A protein surface crowded with lysine and arginine poses an awkward chemical problem. These side chains are long, flexible and comfortable in water, so a binder must repay them for any water and freedom they lose, while also fitting the nonpolar patches between them. The target here, a zinc finger C2H2-type domain protein from Archaeoglobus profundus, offers such a surface.

The target sequence is MYYCPECPQSFETLPAIKEHYMHSHNSSVCPICGKPVRKSLACHAKMIWQNRGCELHATLYYLLRTGRGGSAKNNGLYRKAREVAEKVLSSRISWNGGDSDE

The starting design, an 81-residue minibinder, is SNRFLREVYETVLEFVENLEPEDDVEMFARNLMSTVAEMKDDFVEALPGERDEIERLYREHRDEIYRFAMRELRRKKRALQ

Here is the predicted structure of the unmutated complex.
């Protein structure tokens, strides 16, 4: 069972939550870190994950990256992001990082 | 034609602004070049009639883009200190 980090919905499969997220949530601002993003939110998430190891940004990258094509350079990063997303989305989380006081 | 390179340079500048003091500049630039390669693939997919031109631009400008990214990242790193 996978849980949307922005609404109460849950899904039985990663492709199902990915499709839900892509259709139901859209923003010109990163929901995790609040930075405005002019070009691609997926690329923003990928860069943060690659440089800082943030698993929330890896999960966002997975949710937003279309599965279409890539060059012969395989989608190894996408596959790794899917593994991270599987772990992260298996728990009820919020992109706000659980901003409840303790 | 030049739209691809314009988008690349604008993207580089956007990501330079995300550099933090603890980031390694060379690793950041290498990861950024991985994103540039993905942008090239996305452009080719979206504009199949321009495949050869986009791939030529990427191949011919890749080193220049990297040098630009390194220069801007080093400048940003110094400003953060």

Nothing here was measured: all structures and binding effects are computational predictions.

At the start, the binder's first helix faces target Arg38 and Lys39, the following loop meets Arg52, and the second helix runs past Lys46 toward Arg65. Both helices touch target Met47. Each trial alters the parent, meaning the best design so far, and is compared with it. Changes always refer to binder residues.

The first trial is L19Q + E20K, in the loop. Leu19 grazes target Arg52, and Glu20 forms a salt bridge with it. Does this pair bring about stronger predicted binding than the parent's? No, predicted binding weakens sharply, and the model cannot place the binder reliably. Putting a positive charge where an acid faced arginine is a plausible cause, though Gln19 may contribute.

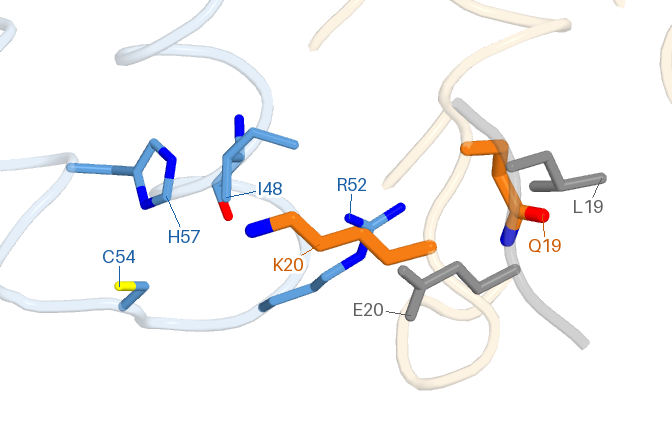
L19Q + E20K overlaid on the parent's pose near target Arg52, with old side chains gray, new ones orange and target residues blue. Here and below, any dashes link polar atoms that lie close in one sampled model; the discussion ignores those that don't recur across predictions.

Binder Asp23 in the loop also pairs with target Arg52, while Glu7 in the first helix pairs with Lys39. Is the binder predicted to bind better with E7D + D23E? Yes, better, and this becomes the parent. Both salt bridges survive, and binder Thr35 gains a hydrogen bond to target Lys46. The new side-chain lengths may position the same charges more comfortably, but neither change can be credited alone.

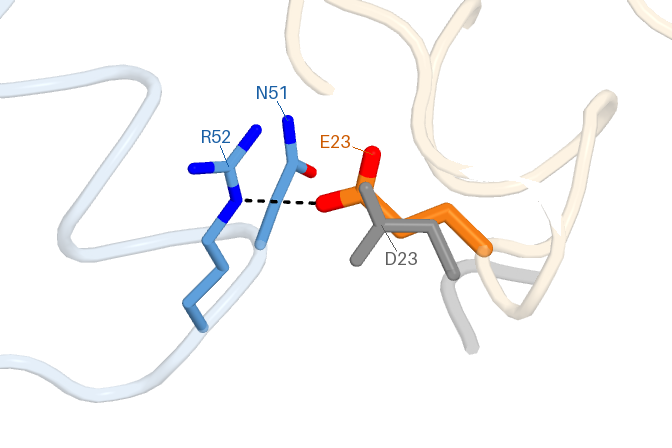
D23E beside target Asn51 and Arg52.

Binder Glu14 and Asp41 hydrogen-bond to the target backbone at Arg38 and Gly70 respectively, and Glu23 pairs with Arg52. Is predicted binding diminished in the E14R + E23N + D41M variant? Yes, greatly, with no dependable binding arrangement. Losing three acids and adding an arginine probably suits this positive surface poorly.

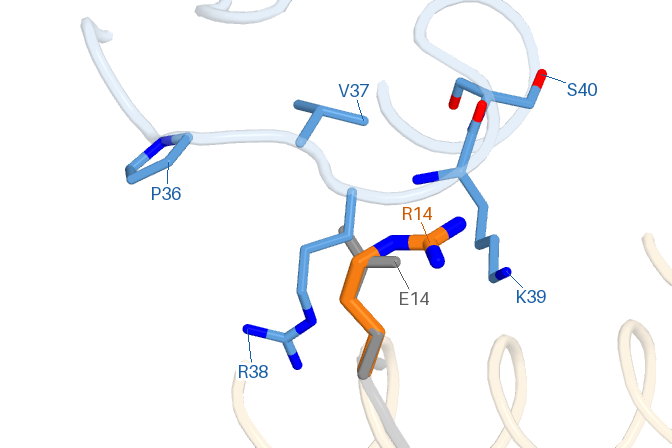
E14R overlaid on the parent's pose near target Val37, Arg38 and Lys39.

Assume E14W + N31H were introduced. Glu14 bonds to the backbone of target Arg38, while Asn31 in the second helix rests against Met47 and hydrogen-bonds to Gln50 and Asn51. Is binding predicted to drop? Yes, steeply, and the binder's placement becomes uncertain. Tryptophan cannot accept a hydrogen bond as glutamate does, and histidine may not reproduce asparagine's geometry.

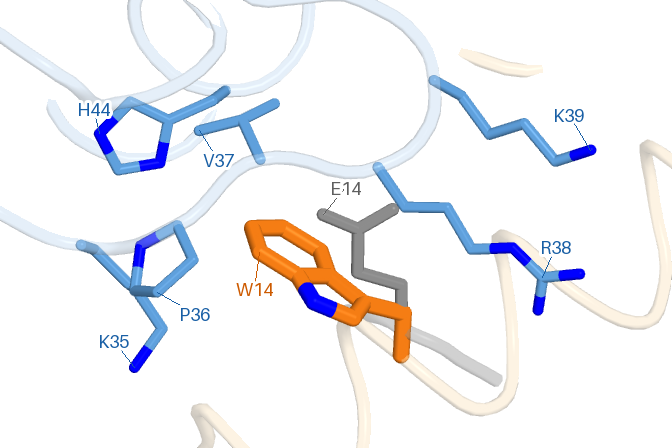
E14W among target Val37, Arg38 and Lys39.

In the second helix, binder Leu32 lies against target Met47, and Asp41 bonds to the backbone of Gly70. Which bin does the prediction for L32F + D41A belong in: stronger binder, weaker binder or no change? Stronger binder, so both changes are carried forward. Phe32 keeps the Met47 contact, and Ala41 only skims target Arg68, Gly69 and Gly70. Binder Glu14, Glu23 and Glu38 gain contact with target Val37, Arg52 and Gly69 respectively, suggesting that a closer overall fit outweighs the lost bond.

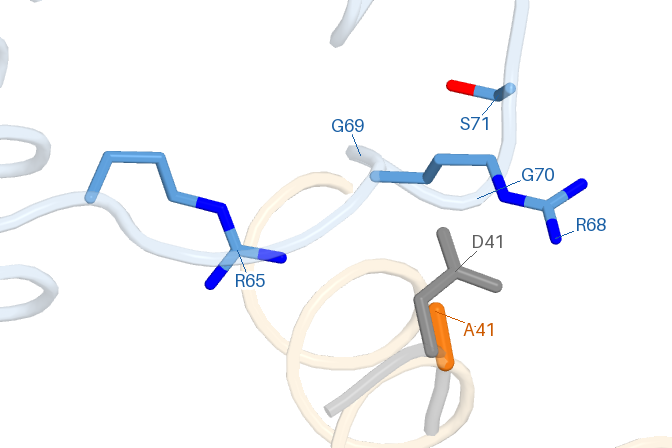
D41A beside target Arg68, Gly69 and Gly70.

Binder Asn18 touches target Lys35 and bonds to Arg52 through its backbone, while Leu19 has no lasting contact. Can you order N18W + L19R without worrying about a predicted loss of binding? No, binding is expected to drop a long way. Trp18 keeps those contacts, adds target Val37, Cys43 and His44, and bonds to the backbone of Pro36. However, binder Phe15 loses His44 and Glu38 loses Gly69. The large ring may disturb the fit, or Arg19, now grazing target Arg52, may repel it.

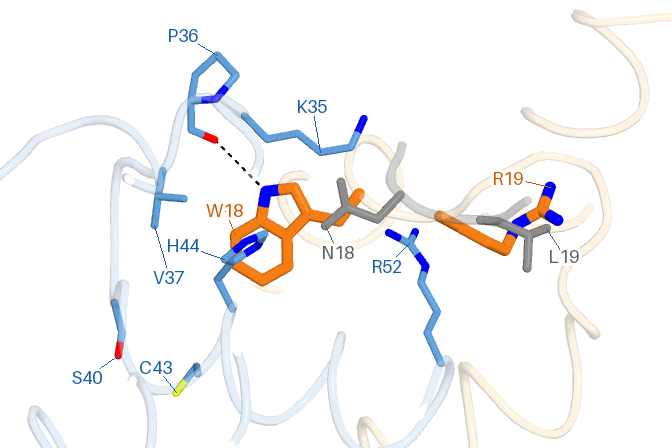
N18W + L19R with target Lys35, Pro36, Val37, His44 and Arg52.

Binder Glu14 now touches target Val37 as well as the Arg38 backbone, and Glu23 lies paired with Arg52. Does E14V + E23A bring about stronger predicted binding? No, it comes out far weaker, without a trustworthy docking position. These nonpolar side chains can replace neither the hydrogen bond nor the salt bridge, which may leave both sites poorly anchored.

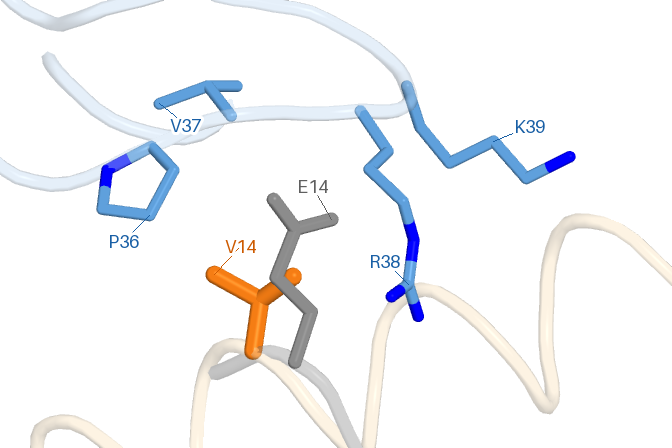
E14V overlaid on the parent's pose near target Val37 and Arg38.

Binder Thr11 just reaches target Lys39, and Ala41 skims the loop from Arg68 to Gly70. Is the binder predicted to bind better with T11I + A41K? No, worse. Ile11 and Lys41 both make fuller contact with those partners, and binder Ser34 reaches target Lys73. But Lys41 sits close to target Arg65, and that repulsion may outweigh the added contact.

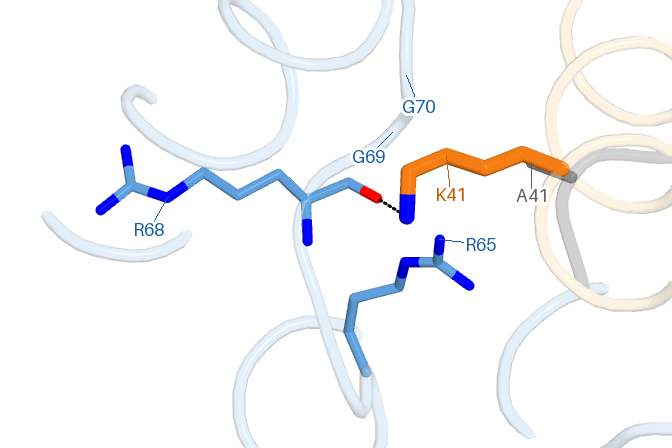
A41K beside target Arg65, Arg68, Gly69 and Gly70.

Binder Asn31 touches target Met47 and Gln50 and bonds to Asn51, while Thr35 touches Cys43 and bonds to Lys46. Is predicted binding diminished with N31Q + T35L? Yes, severely, and no convincing complex emerges. Both replacements are larger, and leucine lacks a hydroxyl, so crowding or lost hydrogen bonds could be responsible.

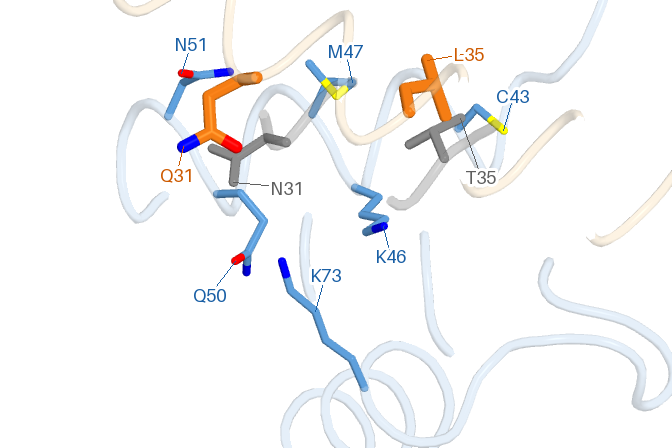
N31Q + T35L facing target Cys43, Lys46, Met47, Gln50 and Asn51.

Assume L19K + E38L were introduced. Leu19 has no persistent partner, while Glu38 touches target Lys46 and Gly69, hydrogen-bonds to Tyr61 and pairs with Arg65. Is binding predicted to drop? Yes, heavily, with the binding position left unresolved. Leucine cannot supply the polar bonds of Glu38, and Lys19 adds positive charge to a binder facing a positive surface.

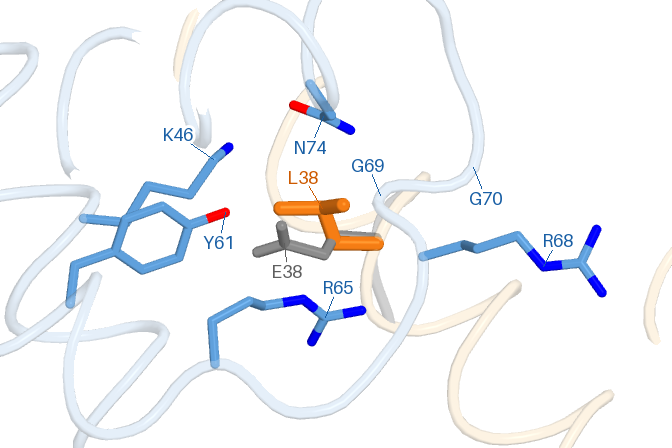
E38L overlaid on the parent's pose near target Lys46, Tyr61 and Arg65.

N31Y + E38Y replaces the asparagine bonded to target Asn51 and the glutamate bonded to Tyr61 and Arg65. Is the predicted result a stronger binder, a weaker binder or no change? A much weaker binder, which the model cannot seat with any assurance. Tyrosine can hydrogen-bond, but it is bulky and uncharged, probably a poor match for at least one of these sites.

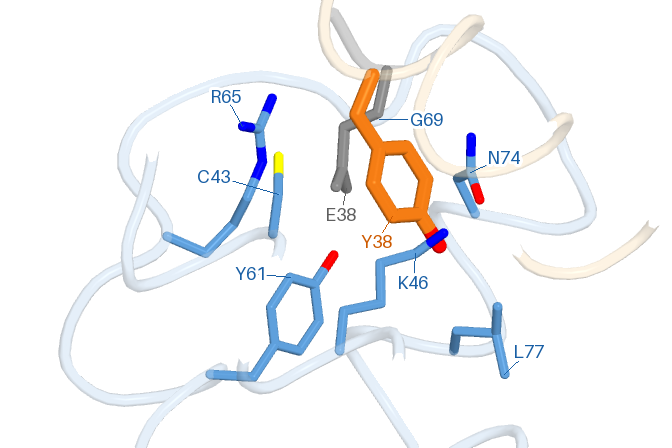
E38Y overlaid on the parent's pose near target Lys46, Tyr61 and Arg65.

Binder Glu45 in the second helix lightly brushes target Gly67 and Arg68, and Glu14 meets Val37 and the Arg38 backbone. Can you order E14V + E45I and expect binding to hold? No, predicted binding falls far, and the arrangement is again unreliable. Because Glu45 makes so little contact, suspicion falls on Val14, although both changes remove negative charge.

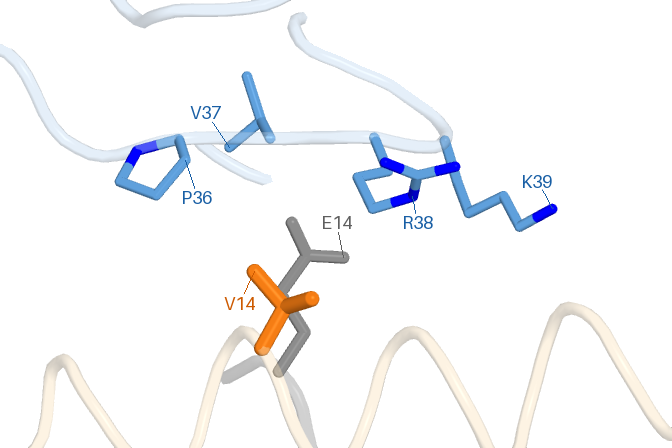
E14V near target Pro36, Val37, Arg38 and Lys39.

E14A + E20D shortens two side chains, the one bonded to the backbone of target Arg38 and one paired with Arg52. Does it bring about stronger predicted binding? No, far weaker, with no settled placement. Asp20 keeps its charge but may fall short of Arg52. Large, small and positive replacements for Glu14 have now all fared badly, which suggests its carboxylate matters, though it was never changed alone.

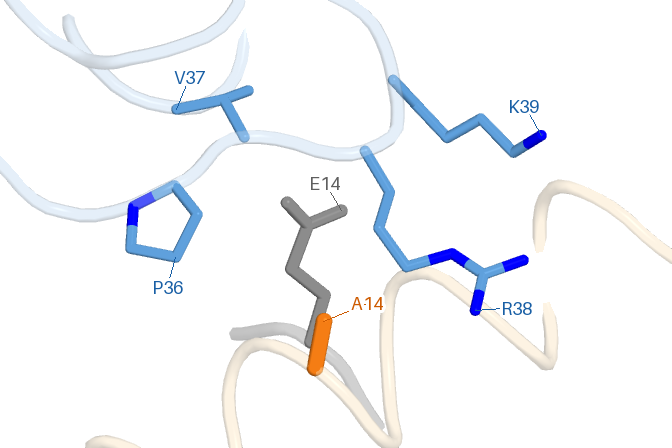
E14A near target Val37, Arg38 and Lys39.

In the second helix, binder Phe28 rests against target Met47 and Asn51, and Asp42 pairs with Arg65. Is the binder predicted to bind better with F28M + D42A? No, much worse, and the modelled complex is too uncertain to read. Trading a rigid ring for a flexible chain while deleting a salt bridge plausibly loosens two parts of the interface.

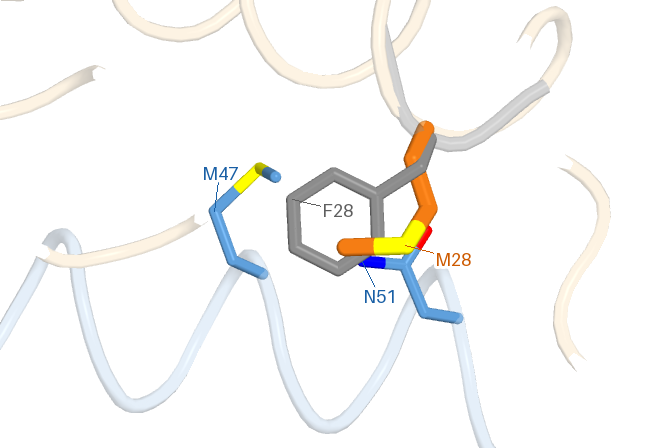
F28M beside target Met47 and Asn51.

Binder Glu10 forms a salt bridge with target Lys39, and Asn31 sits by Met47 and Gln50, bonded to Asn51. Is predicted binding diminished with E10R + N31Q? Yes, greatly, and no credible arrangement appears. Arg10 would likely repel Lys39. Gln31 has also featured in an earlier large loss, so either change could be responsible.

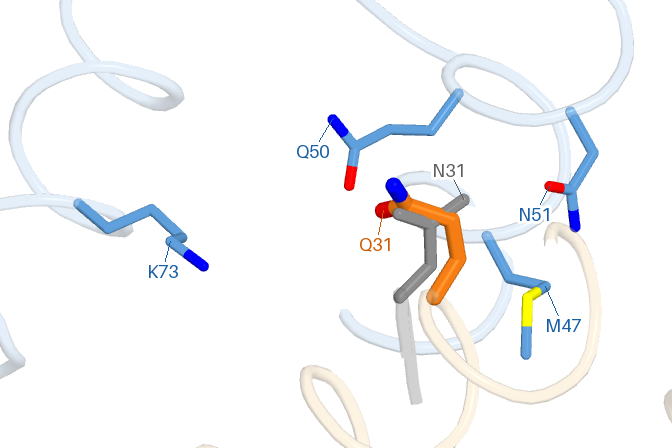
N31Q near target Met47, Gln50 and Asn51.

Assume E20Q + A41T were introduced, where Glu20 pairs with target Arg52 and Ala41 skims Arg68 through Gly70. Is binding predicted to drop? Yes, though less drastically. Gln20 still lies against Arg52 but forms no salt bridge. Thr41 contacts target Gly69, while binder Glu38 loses touch with it. The missing charge is a likely cost, and the branched threonine may add to it.

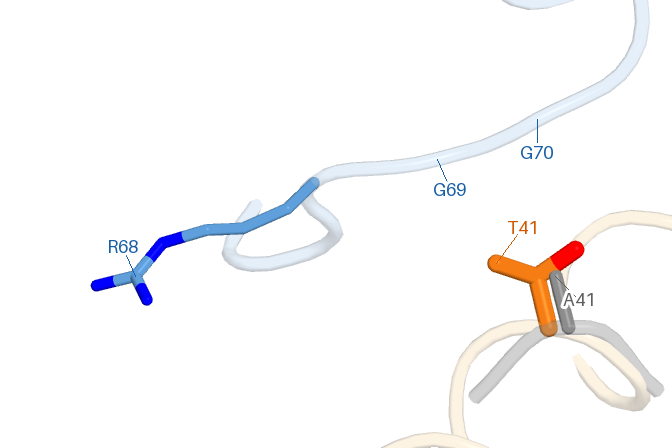
A41T beside target Arg68, Gly69 and Gly70.

Binder Phe15 touches target Cys43, His44 and Met47, Ser34 hydrogen-bonds to Lys46 and Asn74, and Ala41 skims the loop around Gly69. Where does the prediction put F15Y + S34D + A41H: stronger, weaker or unchanged? Far stronger, making this the parent. Asp34 forms a salt bridge with target Lys73 and hydrogen-bonds to Gln50, keeping a backbone bond to Asn74. His41 bonds to the Arg68 backbone and lies against Gly69 and Gly70. Tyr15 retains only Met47.

Elsewhere, binder Leu13 touches target Arg38, Glu17 pairs with it, and Asn18 bonds to Lys35. Binder Asn31 and Phe32 leave Met47, and Glu38 leaves Gly69. The new polar bonds probably outweigh these losses, but the gain belongs to the three changes together.

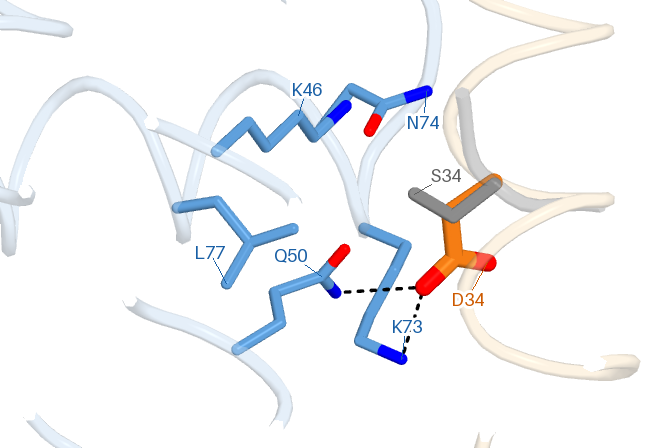
S34D among target Lys46, Gln50, Lys73 and Asn74.

D7E + Y15F + E23D restores three starting residues. In the parent, Asp7 pairs with target Lys39, Tyr15 rests on Met47, and Glu23 pairs with Arg52. Can you order this variant without expecting to lose binding? No, predicted binding drops sharply, and the binder has no reliable placement. The contacts do not explain this, since all three restored residues engaged the target in the starting design. Their worth may depend on the surrounding sequence.

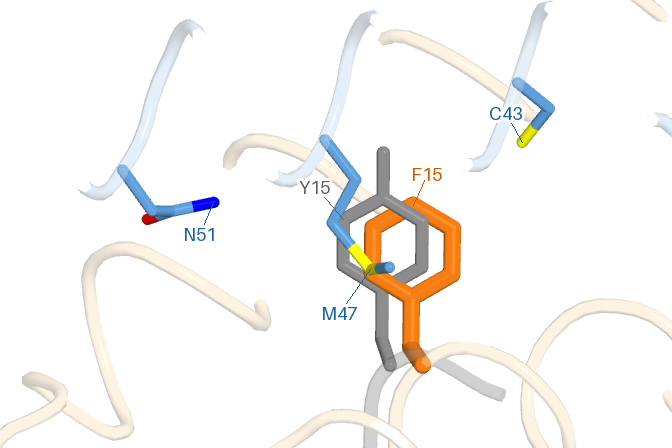
Y15F near target Cys43, Met47 and Asn51.

The best design overall is therefore the parent established by F15Y + S34D + A41H. Relative to the start, it carries E7D + F15Y + D23E + L32F + S34D + D41H, and it is predicted to bind far better, through a confidently modelled interface.

Its sequence is SNRFLRDVYETVLEYVENLEPEEDVEMFARNFMDTVAEMKHDFVEALPGERDEIERLYREHRDEIYRFAMRELRRKKRALQ

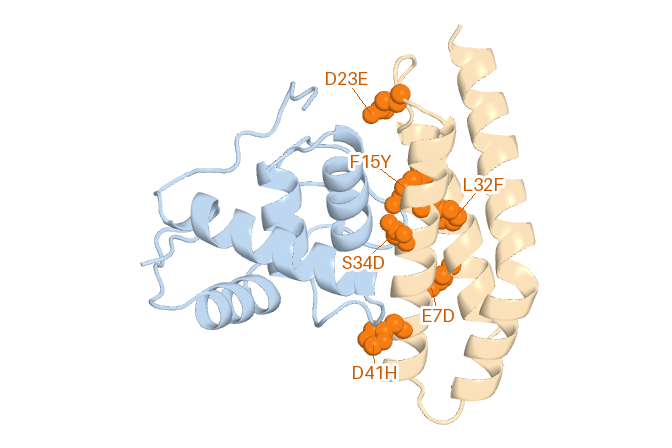
The final complex, with the target pale blue, the binder pale orange and side chains that differ from the start shown as orange spheres.

For this target, the predictions favor acids placed to meet its positive side chains: binder Asp7 for target Lys39, Glu17 for Arg38, Glu23 for Arg52, Asp34 for Lys73, Glu38 for Lys46 and Arg65, and Asp42 for Arg65. They favor aromatic rings at binder positions 15 and 28 against target Met47. They also favor well-matched hydrogen-bonding groups: binder Glu14 and His41 for the target backbone at Arg38 and Arg68, Asn18 for Lys35, and Asn31 for Asn51.

The predictions disfavor adding lysine or arginine to this face, removing the acids at binder positions 10, 14, 20, 23 or 38, and enlarging Asn18 or Asn31. Since changes always came in groups, these are patterns rather than verdicts on single residues. Extra contact is no guarantee of a better prediction, and even changes that preserve charge deserve checking.